The binder covers a surface of a nuclease A inhibitor family protein from Nostocaceae where helices, loops and a stretch of strand meet. Acidic side chains are plentiful here, with aromatic rings among them. The binder is a nanobody of 113 residues. None of these designs has been made or assayed, so all structures and binding effects are predictions.

Target sequence: MAHQTNDSLVESLKQATEGIVYTSESDYPFEVIHWQTNGEPITAETIIKKAGTQKDIAVEVIDFSEFFNPEIPDPDWYGTQEKAEAARYKKLMEIFRHNLSNIQVYRLGEIEVDIYILGQSGNGDIIGLSTKSIET

Starting binder: QVQLVESGGGLVQPGRSLRLSCAASGYTISNSILAWYRQAPGKQRELVASITPDGTGNYADSVKGRFTISRDNGKNTVYLQMNSLKPEDTAVYYCNVLYQNYWGQGTQVTVSS

Modelled complex:
């Protein structure tokens, strides 16, 4: 499958997350991230700088598969709403897998947790999603 | 923190019934598709039933006609009524929001004579 341009990729992510929230103690929408870099690697330092957050914030890194976890196969007995939900998650995962490399999930903070799901595009830009989790 | 607490399991004879409950806290289930899963020893966790926000239930063939999923949004709780239990229903049962990675300890159901 051919790679998308960065603008097309950003639009695809916007469409794929439209109306979706990340659910924690509060619901937050996904925001699309596009940071134009000259191949700068995805690190806690890069994210802290780009997000404008404090240097000493708590940082946790998790695997992409742990954040979106469709390990359990979709059953053939799904109804219409279940099939639509499955298709949304599959599309989002495919956008990441086909267009981005070195995909990582960063969690910044403790009670109000900023979450960044990021990968690198073909030209080295950092692209992905951000959202928030409330974890008291 | 999001927590899902499953309860209502136990040891029962074949042909008997159990009602499982799943109480959610730190999360409001009203707009979510909820599901019951089960995991037998040495096997992968499998979906057995789902319920849409408007109350439409769907079921695996192995439990269809015997199990009924329901929800009480006011109590933030999902239920699984399990009738005509069989030994092959023996498993730890879990509830979850579809495609979310929040897992409680589950509740053990053992069907044995």
């Amino acid at each position: 499958m051919a790679h998308q341009t960065n603008d097309s990729l950003v639009e695809s992510l916007k469409q794929a997350t439209e109306g979706i929230v990340y659910t924690s103690e509060s619901d937050y929408p996904f925001e699309v991230i596009h940071w134009q870099t000259n191949g700068e690697p995805i690190t806690a330092e890069t994210i802290i700088k780009k997000a404008g957050t404090q240097k000493d914030i708590a940082v946790e890194v998790i695997d992409f598969s742990e954040f979106f976890n469709p390990e359990i196969p979709d059953p053939d007995w799904y109804g219409t709403q279940e099939k639509a939900e499955a298709a949304r998650y599959k599309k989002l995962m495919e956008i990441f897998r086909h267009n981005l490399s070195n995909i990582q999930v960063y969690r910044l903070g403790e009670i109000e947790v900023d979450i960044y799901i990021l990968g690198q595009s073909g030209n080295g830009d950092i692209i992905g999603l951000s959202t928030k989790s409330i974890e008291t | 923190q999001v927590q899902l607490v499953e309860s209502g399991g136990g040891l029962v004879q074949p042909g008997r019934s159990l009602r499982l409950s799943c109480a959610a806290s730190g999360y409001t289930i009203s707009n979510s598709i909820l599901a019951w899963y089960r995991q037998a020893p040495g096997k992968q966790r499998e979906l057995v039933a789902s319920i849409t926000p408007d109350g439409t239930g769907n079921y695996a063939d192995s439990v269809k006609g015997r199990f009924t999923i329901s929800r009480d949004n006011g109590k933030n709780t999902v239920y699984l009524q399990m009738n005509s239990l069989k030994p092959e229903d023996t498993a730890v049962y879990y509830c979850n929001v579809l495609y979310q990675n929040y897992w409680g300890q589950g509740t053990q159901v053992t069907v044995s004579s």

Numbering runs sequentially along each chain, without an antibody scheme. At the start, the binder's CDR2 and nearby framework lie against target W77, Y78, Q81 and E82, while its N-terminus and CDR1 meet target T23 to E25. In CDR3, binder Y99 rests against target Y78, E85, A86 and Y89. Each trial alters the parent, meaning the best design so far.

## Trial 1: CDR2 and late CDR3

P53V/D54G/N101S/Y102W is expected to reduce affinity. Binder N101 and Y102 hydrogen-bond to the target backbone at E66 and T23, respectively, and neither replacement keeps its bond. Positions 53 and 54 only graze target Q81 in the parent, so the CDR3 losses are the likelier cause.

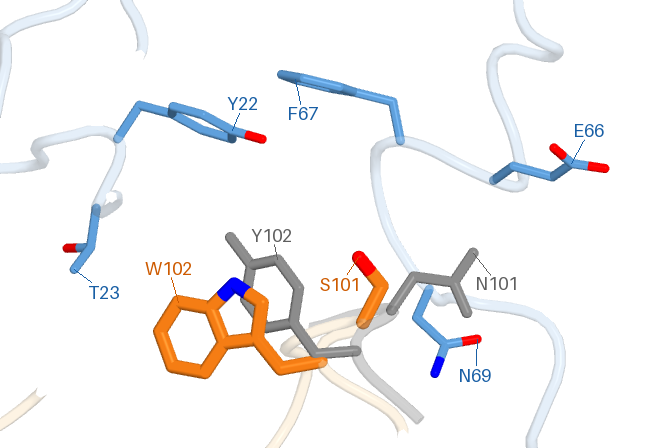
N101S and Y102W near target T23, E66 and N69, with old side chains gray, new ones orange and target residues blue. Only one of the repeated predictions is pictured each time, with dashes for its possible hydrogen bonds; the text follows the consensus of the predictions, so the two can differ.

## Trial 2: Aliphatic side chains

With T52L/N58L/Y59I/Y99V, predicted affinity decreases sharply. The variant cannot be placed reliably, so only the old contacts offer clues. Leucine cannot form binder N58's hydrogen bond to target E82, and valine lacks both the ring of Y99 and the hydroxyl suited to bonding with target D74 and Y78.

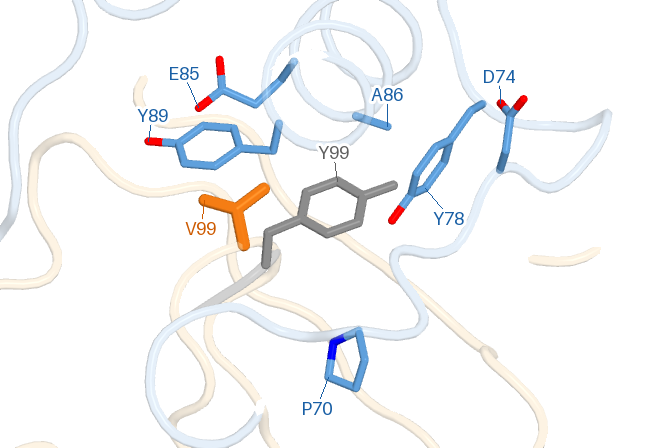
Y99V among target D74, Y78, E85, A86 and Y89.

## Trial 3: Positions 53, 99 and 101

P53K/Y99M/N101Y scores below the parent. Binder M99 still touches target A86 and Y89 but gives up the tyrosine's hydrogen bonds and its packing against Y78 and E85. Binder Y101 finds target I62, F67 and R107, apparently without compensating, and K53 stays peripheral.

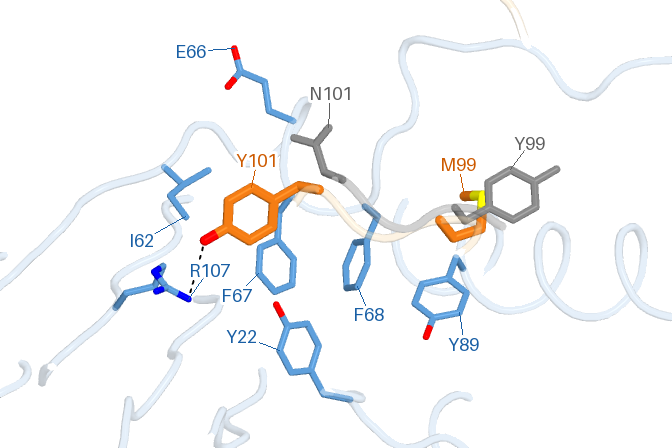
Y99M and N101Y with target I62, F67, Y89 and R107.

## Trial 4: Positions 53 and 100

P53N/Q100M is predicted to be deleterious. Binder Q100 trades a hydrogen bond to target Y89 for methionine packing against Y22. Since position 53 hardly engages the target either way, losing the glutamine's polar amide is the more plausible explanation.

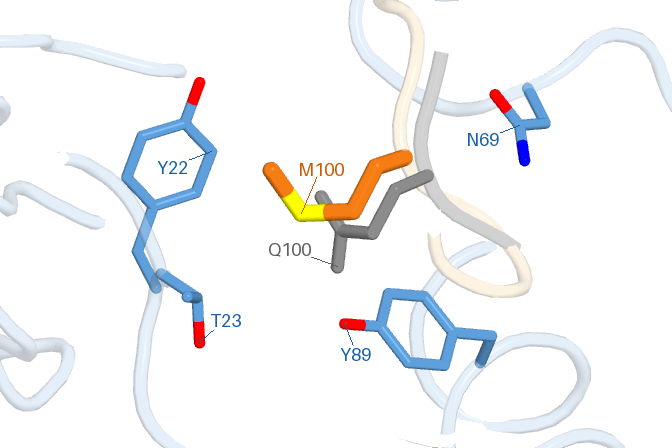
Q100M with target Y22, T23 and Y89.

## Trial 5: All three CDRs

G26N/Y27N/S50A/Y102G is predicted to boost binding and becomes the parent. In CDR2, A50 gives up the serine's hydrogen bond to target E82 but adds packing against W77, a suitable neighbor for a methyl group. The other substituted positions lose contacts with target T23 and E25, while binder Q100 and N101 gain bonds to the target backbone at V21 and F67. No single substitution can take the credit.

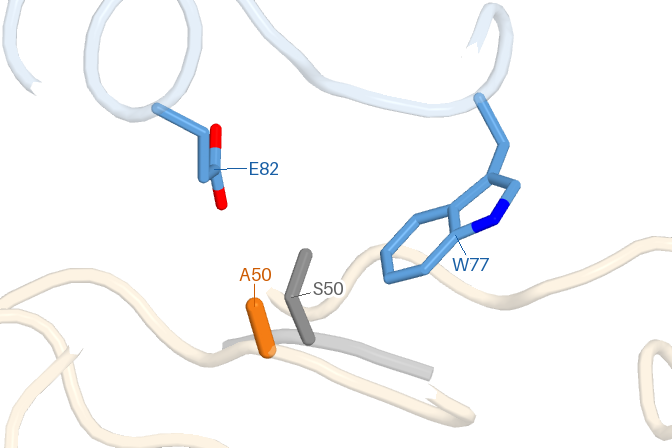
S50A beside target W77 and E82.

## Trial 6: Positions 50 and 99

A50S/Y99F scores far below the new parent. Binder S50 recovers its bond to target E82 but leaves W77. F99 keeps most of the tyrosine's packing but loses the hydrogen bonds to target Y78 and the P73 backbone, and neighboring binder L98 loses packing against target Y78 and E85. Either substitution could be responsible.

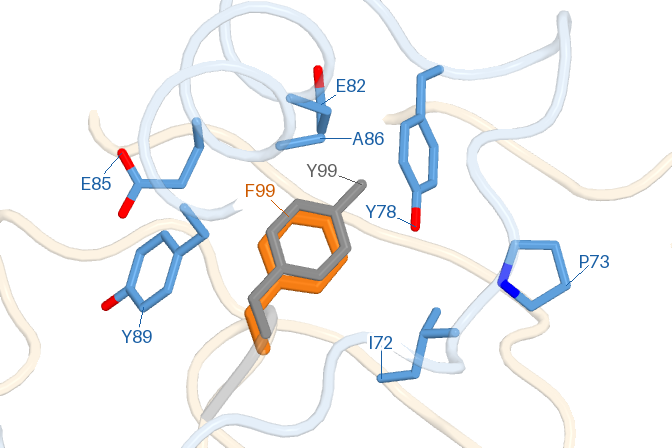
Y99F with target I72, P73, Y78 and Y89.

## Trial 7: Positions 27, 58 and 99

N27Y/N58H/Y99F is predicted to diminish binding. Binder H58 stays against target W77 without the asparagine's bond to E82, and F99 again packs without hydrogen bonds. The binder shifts, taking its framework L47 off target P73 and W77. Position 27 makes no lasting contact in either form, which points toward the other substitutions.

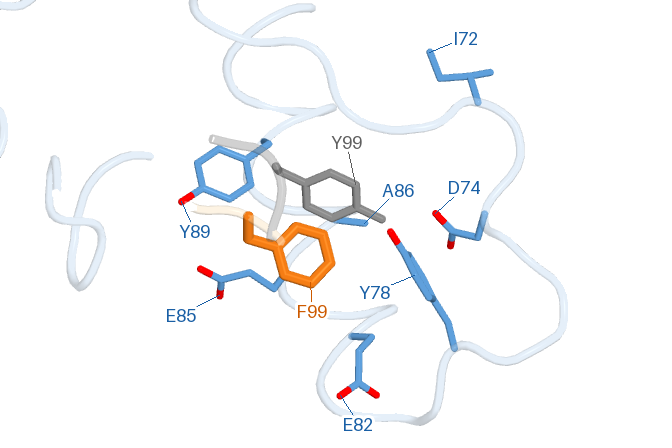
Y99F with target Y78, E82, E85, A86 and Y89.

## Trial 8: Positions 26, 99 and 101

Predicted affinity increases with N26G/Y99F/N101P, and all three substitutions are carried forward. Binder N101 bonds to the target backbone from S65 to F67. In a shifted pose, P101 instead nestles against target I20, Y22, F30 and F68, a nonpolar setting that suits its ring, and makes a backbone hydrogen bond with T23. Binder N96 and Q100 also gain bonds to target T23, while G26 has no stable contact.

F99 retains its packing against target Y78, E85, A86 and Y89. Y99F has now accompanied both predicted losses and a gain, so it cannot be judged apart from its companions.

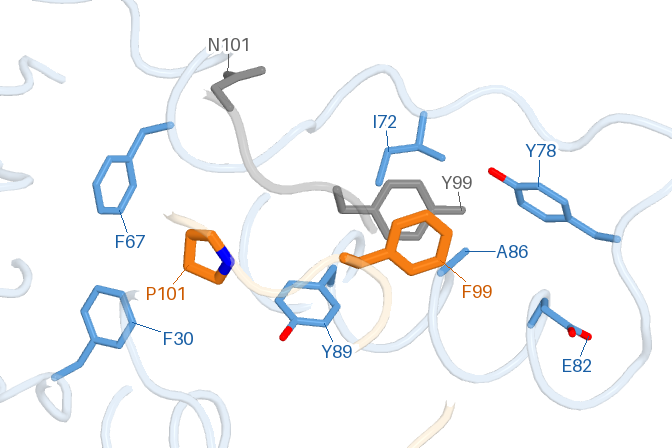
Y99F and N101P with target F30, F67, Y78 and Y89.

## Trial 9: Positions 58, 98 and 99

N58T/L98A/F99Y is expected to reduce affinity greatly. Binder T58 loses the hydrogen bond to target E82, and A98 appears too short to replace the leucine against E82 and E85. The pose moves, and although Y99 bonds to the backbone of target A86, this seems insufficient to offset the looser hold on that helix.

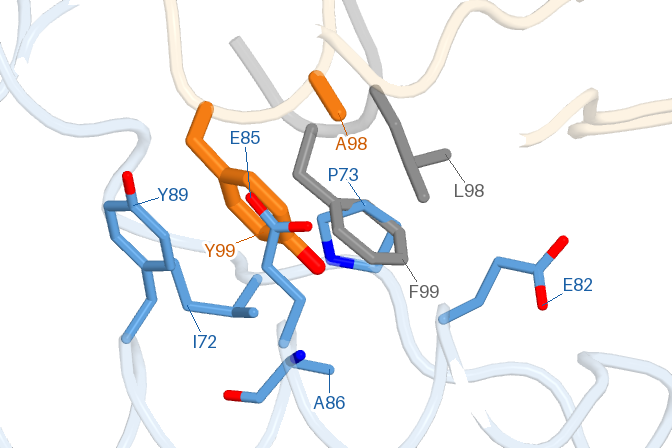
F99Y and L98A near target E82, E85 and A86, with the old binder overlaid on the new pose.

## Trial 10: Position 59 and CDR3

Y59W/N96D/L98F/F99H is predicted to be strongly deleterious. No dependable pose emerges, leaving the cause uncertain. Binder N96, which bonds to target T23, becomes negatively charged near an acidic surface, and both residues that pack against target E85 from positions 98 and 99 change shape or polarity.

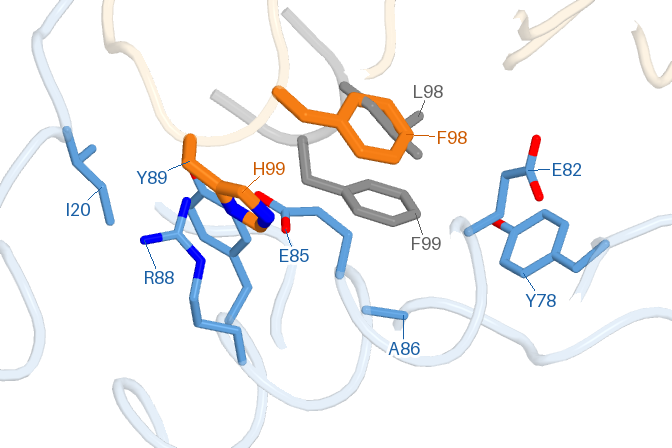
F99H and L98F near target E82, E85 and Y89, with the variant overlaid on the parent's pose.

## Trial 11: Positions 99 and 101

F99R/P101T scores far below the parent. Binder R99 forms a salt bridge with target D74 but abandons Y78, E85 and Y89. As the binder shifts, T101 loses the proline's nonpolar contacts and merely brushes target E71. A new charge pair apparently cannot repay so much lost packing.

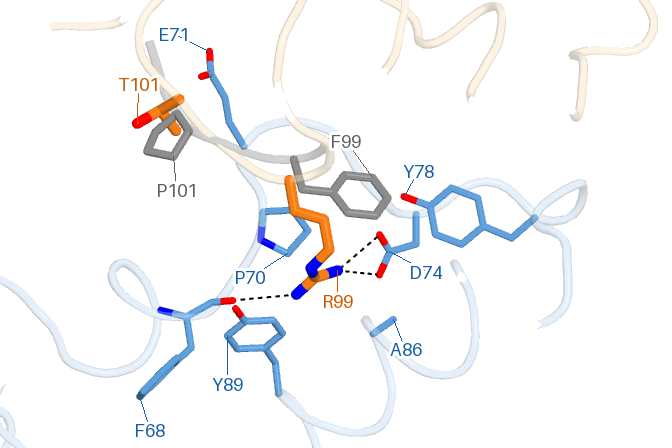
F99R and P101T near target E71, D74 and Y89, with the old binder overlaid on the new pose.

## Trial 12: Positions 52 and 98

T52I/L98R is expected to enhance affinity, and this variant becomes the parent. Where binder L98 lies against target E82 and E85, R98 reaches a loop, forming a salt bridge with target E71 and a hydrogen bond to the N69 backbone. A long, positive side chain plausibly suits this acidic region.

In CDR2, I52 keeps contact with target Q81 and adds E82. The pose also changes, bringing bonds from binder Q1 to target S133 and E135 and from binder T28 to target S24, so the gain may have several sources.

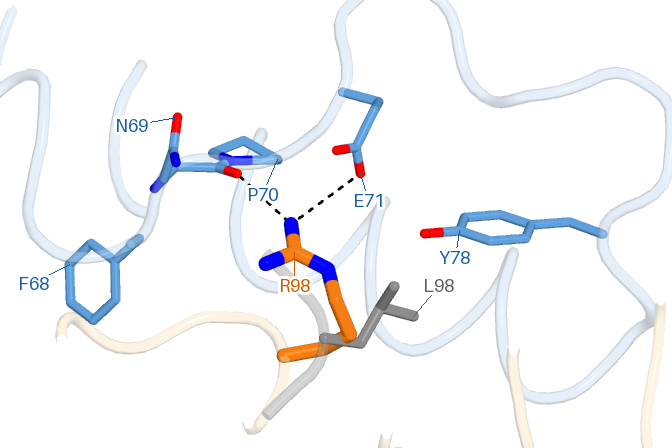
L98R near target N69 and E71, with the old binder overlaid on the new pose.

## Trial 13: Positions 32, 52, 98 and 100

With S32N/I52T/R98L/Q100L, predicted affinity decreases steeply. Undoing the previous substitutions removes the salt bridge to target E71 and position 52's packing against E82. Binder S32 and Q100 also both hydrogen-bond to target T23, which their replacements only skim in the altered pose. The penalty may come from either patch or both.

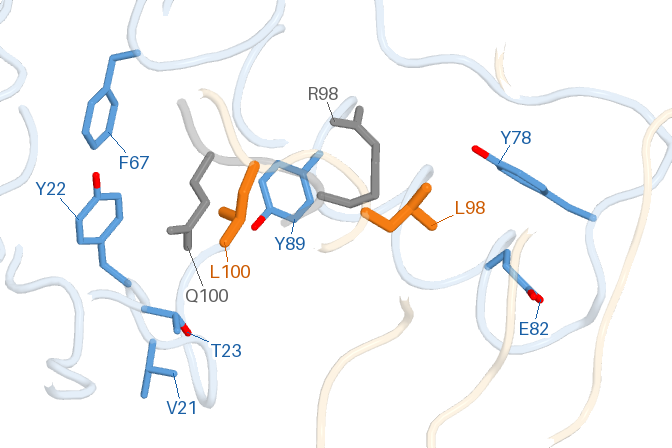
Q100L and R98L with target Y22, T23 and E82.

## Trial 14: Positions 98 and 101

R98L/P101N is predicted to diminish binding substantially. Binder L98 returns to target E82, leaving N69 and E71, and framework Y37 also loses its bond to target E71. Binder N101 exchanges the proline's contact with target F67 for contacts with S65, E66 and N69. Both restored residues belong to earlier parents, yet together they appear to suit this one poorly.

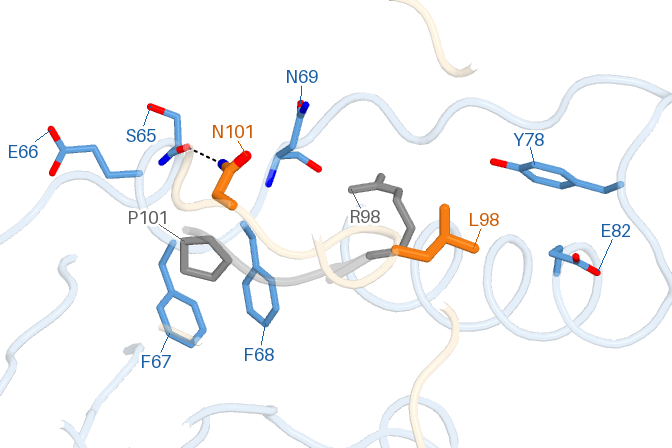
P101N and R98L with target S65, E66, F67, N69 and E82.

## Trial 15: Within CDR2

P53S/N58W scores far below the parent. Its placement is too uncertain to assign new contacts. Binder P53 is marginal to the interface, whereas N58 lies against target W77 and bonds to E82, so a reasonable inference is that tryptophan cannot fill the small amide's role.

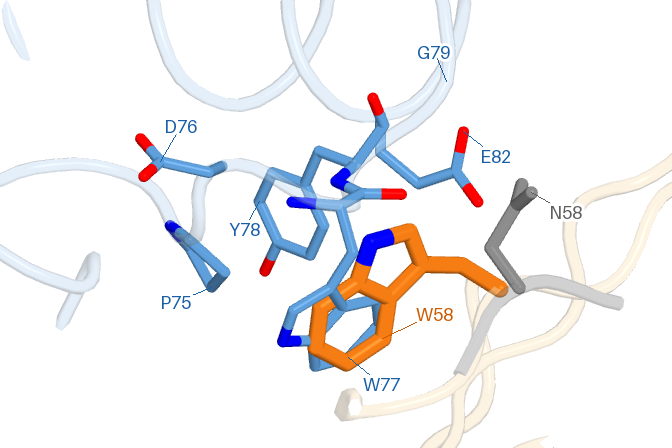
N58W near target W77 and E82, with the variant overlaid on the parent's pose.

## Trial 16: Positions 28, 59 and 99

T28V/Y59H/F99H is expected to reduce affinity markedly. Valine resembles threonine in shape but has no hydroxyl, and binder position 28 loses its bond to the target S24 backbone. The more polar H99 keeps target E85, A86 and Y89 but loses P70, while position 59 stays peripheral. Bonds from binder Y37 to target E71 and from binder R98 to target N69 also disappear, suggesting a wider loosening.

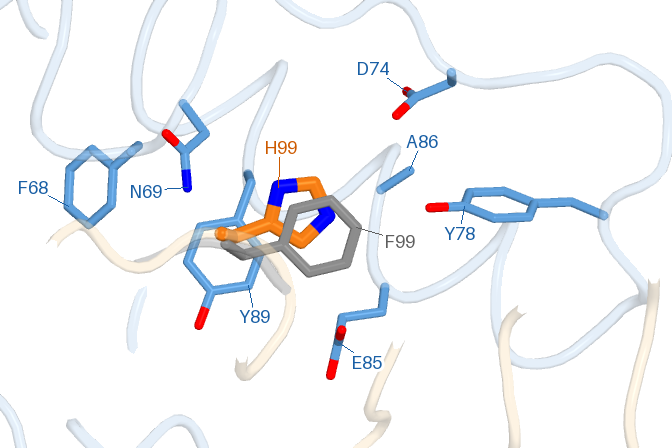
F99H with target E85, A86 and Y89.

## Trial 17: Positions 52, 98 and 100

I52T/R98L/Q100R is predicted to be highly deleterious. Binder R100 gains a salt bridge with target D27 but leaves Y22 and T23. L98 cannot pair with target E71, T52 loses target E82, and the pose shifts. CDR3 keeps its net charge, which suggests that the location of an arginine matters as well as its presence.

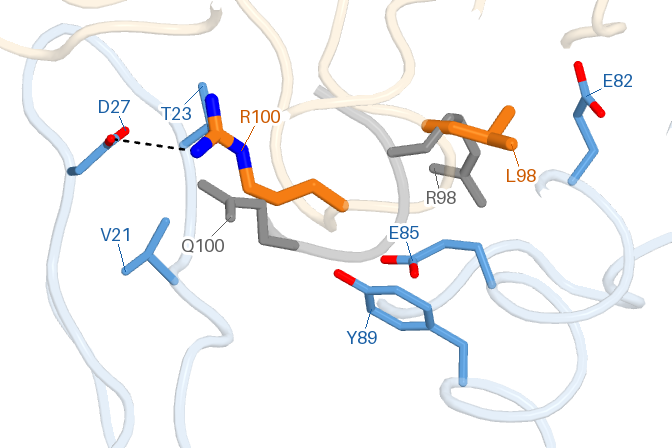
Q100R and R98L near target T23, D27 and E82, with the old binder overlaid on the new pose.

## What the target favors

The best design comes from trial 12. It carries Y27N/S50A/T52I/L98R/Y99F/N101P/Y102G, scores far above the start and has a confidently predicted interface.

Final binder: QVQLVESGGGLVQPGRSLRLSCAASGNTISNSILAWYRQAPGKQRELVAAIIPDGTGNYADSVKGRFTISRDNGKNTVYLQMNSLKPEDTAVYYCNVRFQPGWGQGTQVTVSS

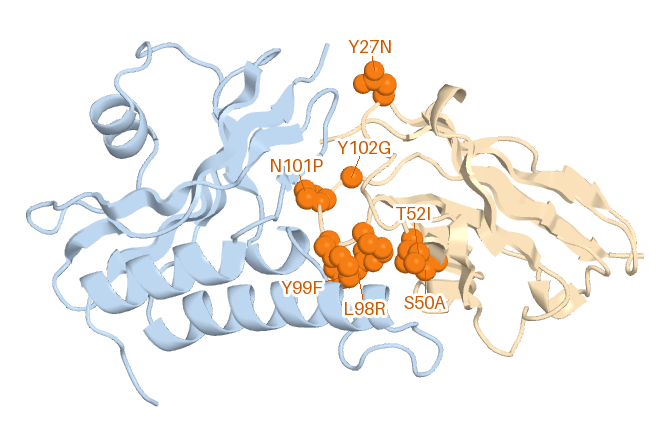
The final complex, with the target pale blue, the binder pale orange and side chains that differ from the start as orange spheres.

Every trial combines substitutions, so preferences at single positions remain inferences. In CDR3, the predictions favor arginine at 98 to pair with target E71, and phenylalanine at 99 against target P70, E85, A86 and Y89. They also favor glutamine at 100 to bond with the target T23 backbone, and proline at 101 against target F67.

In CDR2, they favor a small nonpolar residue at 50 beside target W77, isoleucine at 52 against target Q81 and E82, and asparagine at 58 to touch W77 while bonding to E82. Hydroxyl-bearing T28 and S32 in CDR1 engage target S24 and T23, and framework Q1, Y37 and L47 add support.

The predictions disfavor variants that replace binder N58 or Q100, return R98 to leucine, or put valine, methionine, histidine or arginine at 99. Although this surface is acidic, they also argue against adding a salt bridge at the expense of packing against the target's aromatic rings.